Variants of a minibinder against bacterial hemoglobin

The target was bacterial hemoglobin from Aquificaceae: MSPEARLNIIKSIPFLQSYGERLTSRMYEILFEGNPELKSMFESDDSTKLAGALLAFAQNLERLNVLEPALNKMALSHVEAGVKPEHYEKVWDALYKAMTEFGISNEIIEAWKEAYYFLAELLIKKEEKLYTCLATSS

The starting binder had this sequence: SDLSKATKKALKKGLKFLKKGKYDDAADVFIDIIDDFSDDLKDKLKKLLLKMPNTKGVQRILLAYLVTNKDDNHEEFKKFALQ

The two are predicted to dock like this:
Amino acid sequence: MSPEARLNIIKSIPFLQSYGERLTSRMYEILFEGNPELKSMFESDDSTKLAGALLAFAQNLERLNVLEPALNKMALSHVEAGVKPEHYEKVWDALYKAMTEFGISNEIIEAWKEAYYFLAELLIKKEEKLYTCLATSS
Amino acid sequence: SDLSKATKKALKKGLKFLKKGKYDDAADVFIDIIDDFSDDLKDKLKKLLLKMPNTKGVQRILLAYLVTNKDDNHEEFKKFALQ
């Protein structure tokens, strides 16, 4: 991630602490309105979990290896739920729209876009490994 | 070797679930703690699981092992899954 994106992610910490759960709750509303078929893949507490994950990411930018256990558990959960690479763009589009509604600046949104796809690439690689293993079992 | 008290308690609980054949309950426990395991403990767990019935719960724990392991060798999982 670029140094500018890191600074803008850090700048968003107070907002995430105050409004993070409202932001992710709104994101899921937008996601399910546009993609009702995805509703069965998510649980009622996922907005709270995602808000915590966004804050934890912003707080640990200098030590991203600390997040590896969480990424492993997320990848396992995503495979169990049937998450595919194409779903990541749909989630980003919903998060983008939610951030726009909350008046978040374009600089902050672009920083989170960079962070989102950085993490998505890591998760997709983990999930592909797991899907490959599952394909050999069927 | 330096597992926390909470992780040691959870490890015992997970092993008890395995002995009782409660494989999904065991998976829920092991997925939460396996990242804290040494490579030696992970290997011991893998060897134990490969001797167990091919159930969804056992597969979930083996997948957790694979995602935490930098080594991409999954020949043992393939053999287990074909049972």
């Amino acid at each position: 991630m670029s140094p500018e994106a890191r600074l803008n992610i850090i700048k968003s910490i107070p907002f995430l602490q105050s409004y993070g759960e409202r932001l992710t709750s709104r994101m899921y509303e937008i996601l399910f309105e546009g993609n009702p078929e995805l509703k069965s893949m998510f649980e009622s507490d996922d907005s709270t979990k995602l808000a915590g994950a966004l804050l934890a990411f912003a707080q640990n930018l200098e030590r991203l290896n600390v997040l590896e256990p969480a990424l492993n558990k997320m990848a396992l959960s995503h495979v169990e739920a049937g998450v595919k690479p194409e779903h990541y763009e749909k989630v980003w589009d919903a998060l983008y729209k939610a951030m726009t509604e909350f008046g978040i600046s374009n600089e902050i949104i672009e920083a989170w876009k960079e962070a989102y796809y950085f993490l998505a690439e890591l998760l997709i690689k983990k999930e592909e490994k797991l899907y490959t293993c599952l394909a050999t079992s069927s | 070797s330096d597992l926390s008290k909470a992780t040691k308690k959870a490890l015992k609980k997970g092993l008890k679930f395995l002995k009782k054949g409660k494989y999904d309950d065991a998976a829920d426990v092991f997925i939460d703690i396996i990242d804290d395991f040494s490579d030696d403990l992970k290997d011991k767990l893998k060897k134990l699981l490969l001797k167990m019935p091919n159930t969804k719960g056992v597969q979930r724990i083996l997948l957790a092992y694979l995602v935490t392991n930098k080594d991409d060798n999954h020949e043992e999982f393939k053999k287990f899954a074909l049972q």

Every structure and binding outcome here was computed by a model, and none was measured.

We began with T68→H in the binder's fourth helix, where threonine lay against target N72. The result was likely a poorer binder than the starting design, which remained our baseline, the best design so far. Histidine gave no reliable pose, so we could only suspect that its ring was too bulky here.

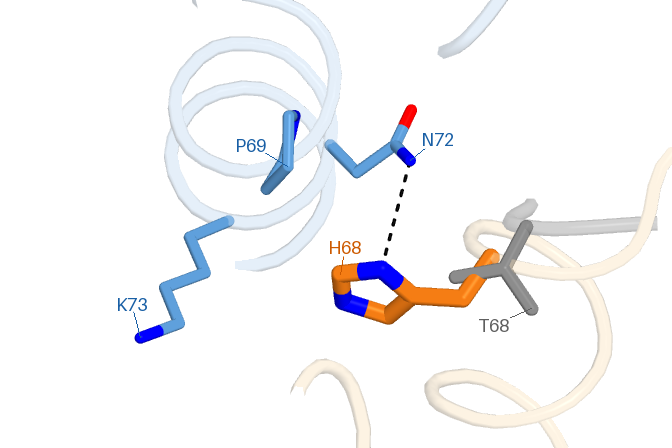
T68→H near target P69, N72 and K73, with the old side chain in gray, the new in orange and target residues in blue. These views use one predicted model apiece and draw its polar contacts as dashes; only those that persist from model to model count as bonds in the text.

In the same helix, A64→V replaced an alanine that just grazed target L76. With valine in place, the target was predicted to be engaged less well than by the baseline. The binder could not be placed with confidence, perhaps because a branched side chain needed more room.

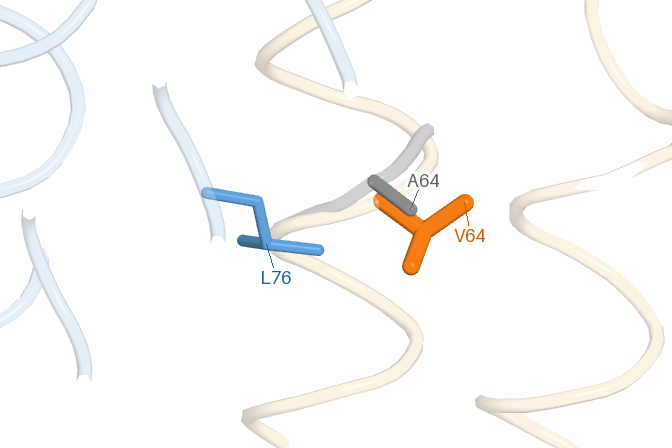
A64→V beside target L76.

K70→E reversed the charge of a binder loop lysine that formed a salt bridge with target E68. It had essentially no effect on predicted binding, and lysine stayed. Glutamate made no lasting contact, which suggested that the bridge had been worth little, as is common for charge pairs exposed to water.

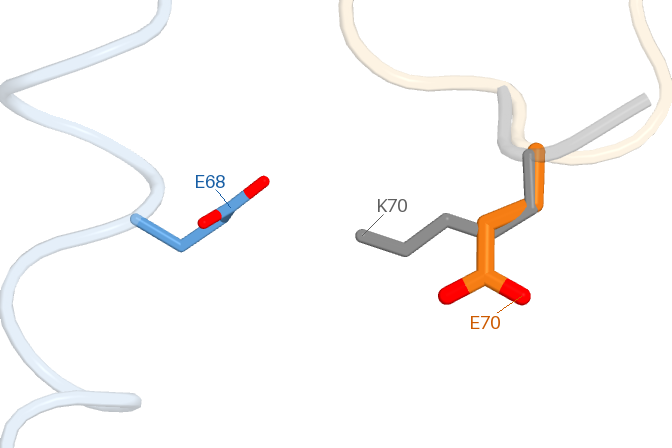
K70→E with target E68.

Next door, N69→Q lengthened a loop residue that made a backbone hydrogen bond to target K129. Relative to the baseline, the modelled interaction became much stronger, and glutamine was carried forward. The hydrogen bond remained, while binder L66 lost its packing against target C133, and binder T68 its contact with target N72. Those contacts did not explain the gain.

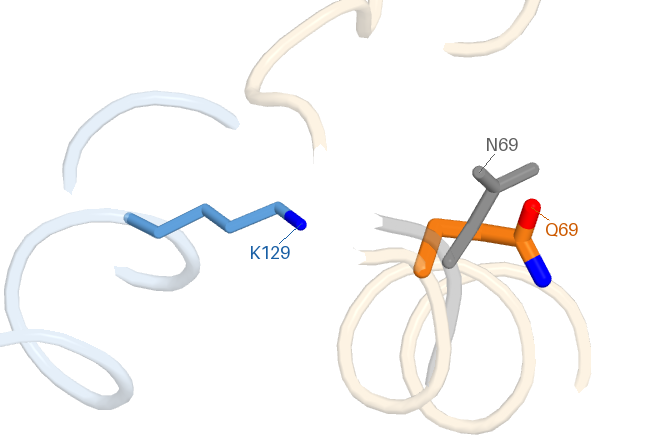
N69→Q with target K129.

Back in the fourth helix, L63→I altered a leucine resting on target L130 and L134. This was likely a far poorer binder than the baseline, and no dependable pose emerged. The two side chains are equal in size and both hydrophobic, so the position of the branch probably mattered.

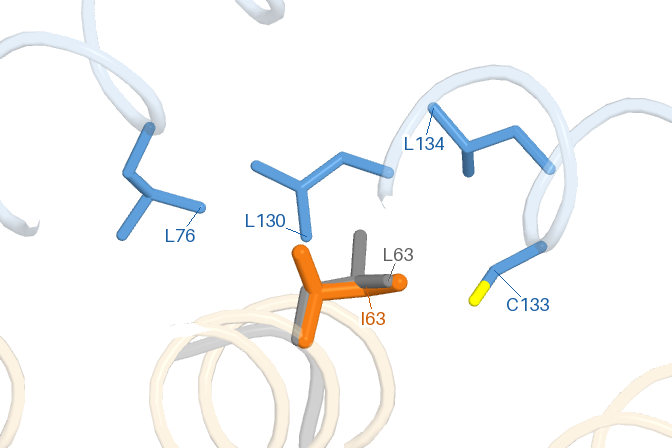
L63→I laid onto the earlier design's pose, with target L76, L130, C133 and L134.

L66→V shortened a residue of that helix whose contact was a backbone hydrogen bond to target K129. With valine there, predicted engagement was better, and this design became the baseline. Valine packed against target K129, as did binder H74, while binder D71 lost a backbone hydrogen bond to it. A compact side chain may have fitted more closely along the lysine's hydrocarbon stem.

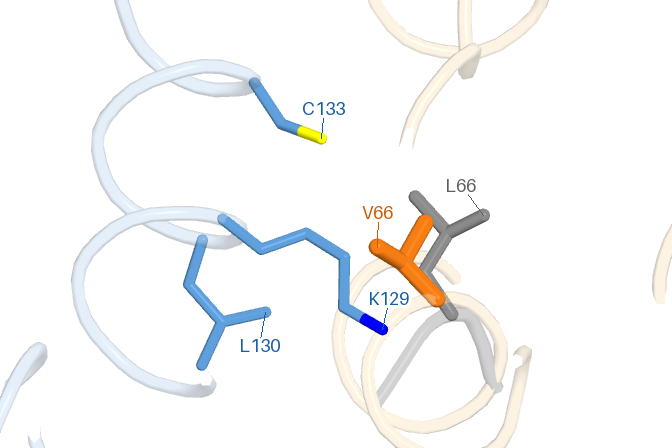
L66→V among target K129, L130 and C133.

The neighboring mutation, V67→N, changed a valine nestled among target N72, L76, K126 and L130. It sharply weakened predicted binding and left no trustworthy pose. Asparagine is close to valine in size, so the likely cost was burying a polar amide against leucines.

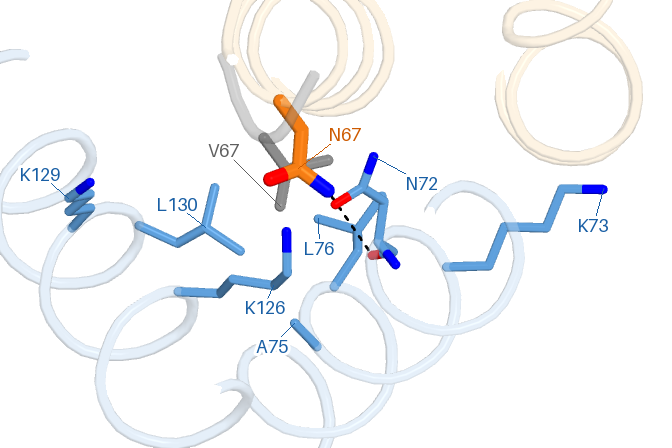
V67→N with surrounding target residues, including N72, L76, K126 and L130.

L63→F returned to the binder leucine that by now touched target L130, C133 and L134. Compared with the baseline, it made the computed interaction much weaker. Phenylalanine reached the same residues, so the contacts offered no explanation, though a flat ring may have fitted them less snugly.

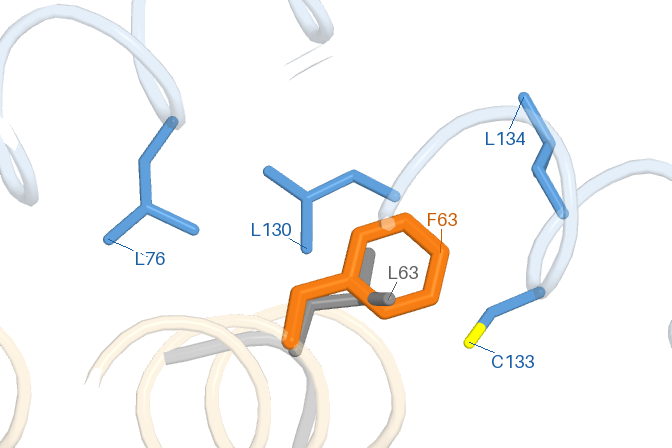
L63→F facing target L76, L130, C133 and L134.

Then came A64→I, at the alanine that lightly brushed target L76. This design was likely a much poorer binder than the baseline. Isoleucine and binder L63 both packed against target L76, and binder I31 reached target K73. However, binder V67 lost target L76, and binder D35 lost its hydrogen bond to target N72. Together with the valine result, this suggested that bulk at position 64 displaced more useful contacts.

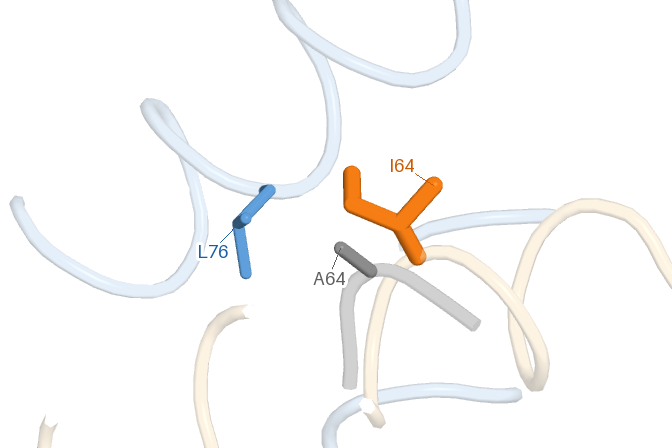
A64→I beside target L76.

V66→E put a negative charge where the binder's valine leaned on target K129. With glutamate in place, the target was predicted to be engaged far worse. Glutamate formed no salt bridge with the lysine and lay against target C133 in a shifted pose. Binder Q69 and H74 lost their contacts, while binder N73 met target E68 and binder F77 met target L64 and N65. Nonpolar packing apparently suited this spot better than an opposite charge.

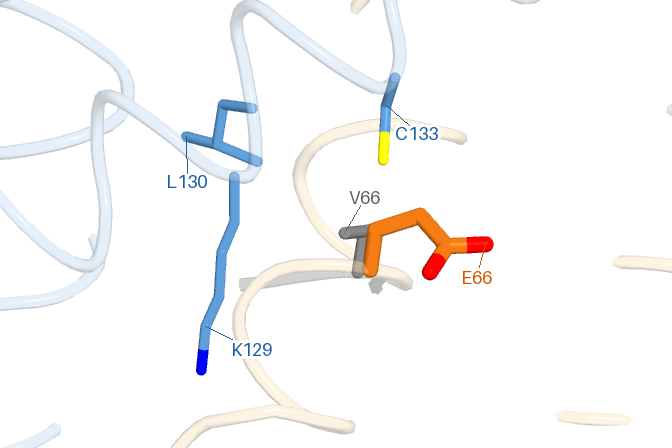
V66→E near target K129, L130 and C133.

V67→R replaced the valine enclosed by target N72, L76, K126 and L130. The mutation greatly weakened modelled binding, and the binder's placement was uncertain. Arginine is long and brought positive charge near a lysine. Like asparagine, it pointed to a site preferring something small and nonpolar.

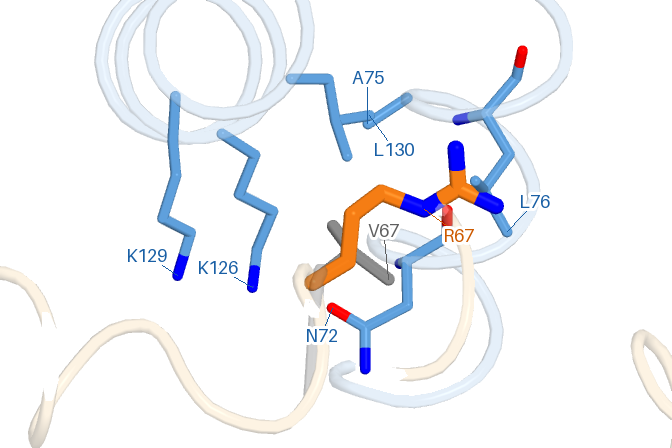
V67→R laid onto the earlier design's pose, with target residues including N72, L76, K126 and L130.

L63→W exchanged the leucine against target L130, C133 and L134 for tryptophan. It was likely a far poorer binder than the baseline. Tryptophan touched target L76, V79, L130 and L134 and hydrogen bonded to the backbone of L130. Binder I31 gained target L76, while binder H74 lost target K129. The wider reach probably could not make up for losing leucine's fit.

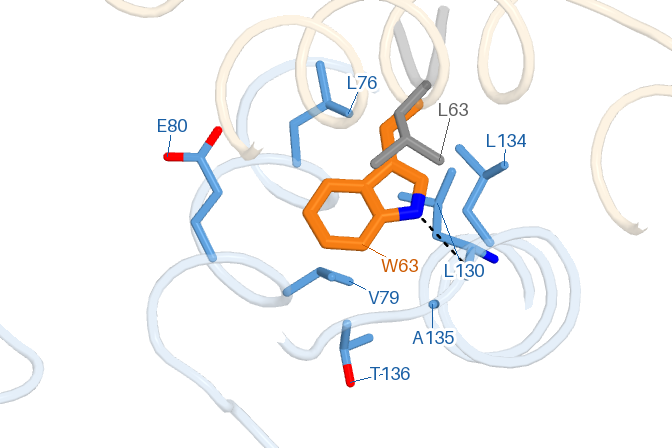
L63→W with target residues including L76, V79, L130 and L134.

L63→Y put tyrosine in place of that same leucine, with its contacts to target L130, C133 and L134. With this ring, predicted engagement fell far below the baseline. Tyrosine kept target C133 and L134 but lost L130, and binder H74 came away from target K129 and C133. Again, the site seemed to select for leucine's particular shape.

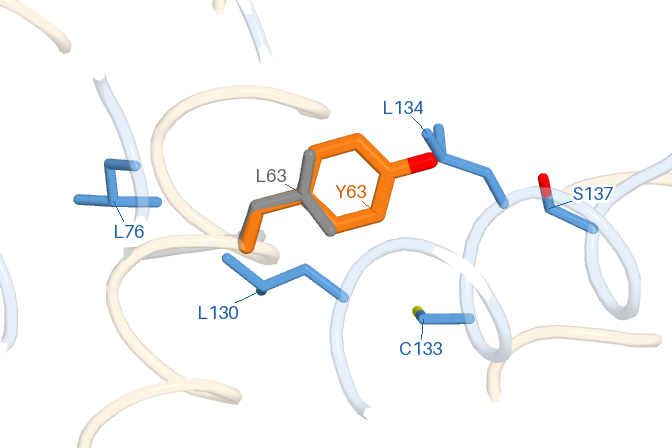
L63→Y near target L76, L130, C133, L134 and S137.

In the binder's loop, H74→F replaced a histidine lying against target K129 and C133. It weakened computed binding by a wide margin. The pose shifted, and phenylalanine sat against target N65 and E68. The more hydrophobic ring may have favored a different, less productive placement.

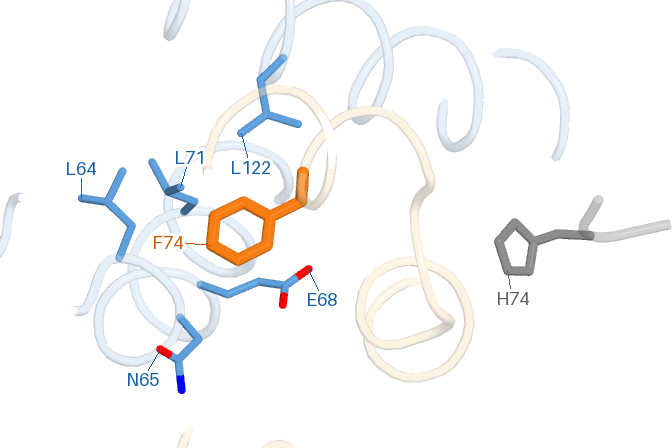
H74→F with the old binder laid onto the new pose, near target L64, N65, E68, L71 and L122.

In the fifth helix, F77→V trimmed a phenylalanine that touched target C133. Relative to the baseline, the predicted interaction was stronger, and valine was kept. It still touched target C133, while binder H74 lost that contact and binder A81 gained one with target A135. The smaller side chain may have let this helix settle closer.

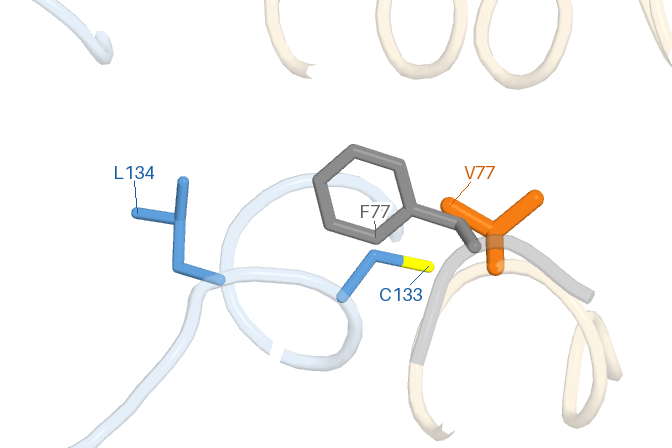
F77→V beside target C133 and L134.

Farther along that helix, L82→A shortened a leucine that only skimmed target A135. The design was likely on par with the baseline, so leucine stayed. Alanine had no stable contact, binder K78 picked up target C133, and binder A81 lost target A135. Position 82 appeared to contribute little.

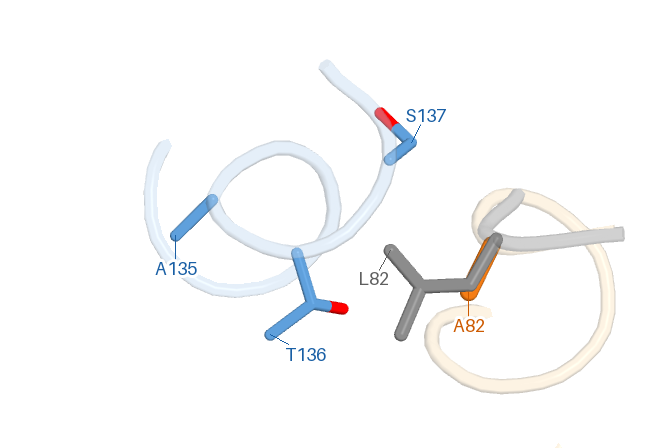
L82→A near target A135, T136 and S137.

The best design overall carried N69→Q, L66→V and F77→V. It was predicted to bind far better than the start, with a confidently modelled interface, and its sequence was: SDLSKATKKALKKGLKFLKKGKYDDAADVFIDIIDDFSDDLKDKLKKLLLKMPNTKGVQRILLAYVVTQKDDNHEEVKKFALQ

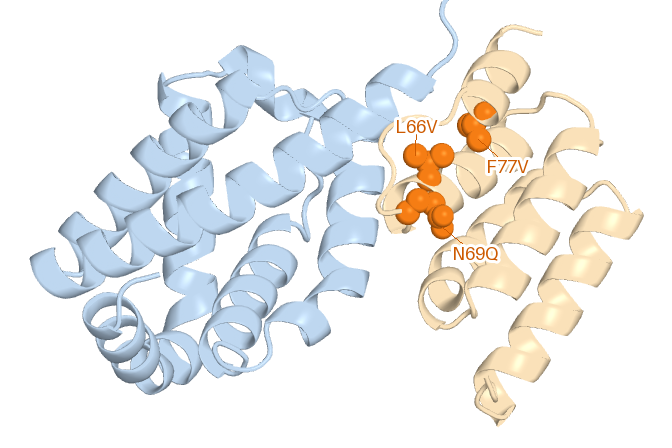
The whole final complex, with the target in pale blue, the binder in pale orange and the side chains changed from the start as orange spheres.

So what did this target want from a binder? The predictions favored closely fitted nonpolar side chains on the fourth helix: leucine at 63 against target L130 and L134, valine at 66 against target K129, L130 and C133, and valine at 67 among target N72, L76, K126 and L130, with a small alanine at 64. In the loop they favored glutamine at 69 and histidine at 74, both meeting target K129, and in the fifth helix a compact valine at 77 against target C133.

In the final model, binder V66, Q69 and D71 all made backbone hydrogen bonds to target K129, although those from 66 and 71 had come and gone between models. Binder D35 hydrogen bonded to target N72, binder R60 paired with target E80, and binder A81 touched target A135, but these binder positions were never varied. The predictions argued against extra bulk at 64, isoleucine or aromatic rings at 63, glutamate at 66, polar or charged residues at 67, and phenylalanine at 74. On this surface, they tended to favor a good fit over a bigger side chain.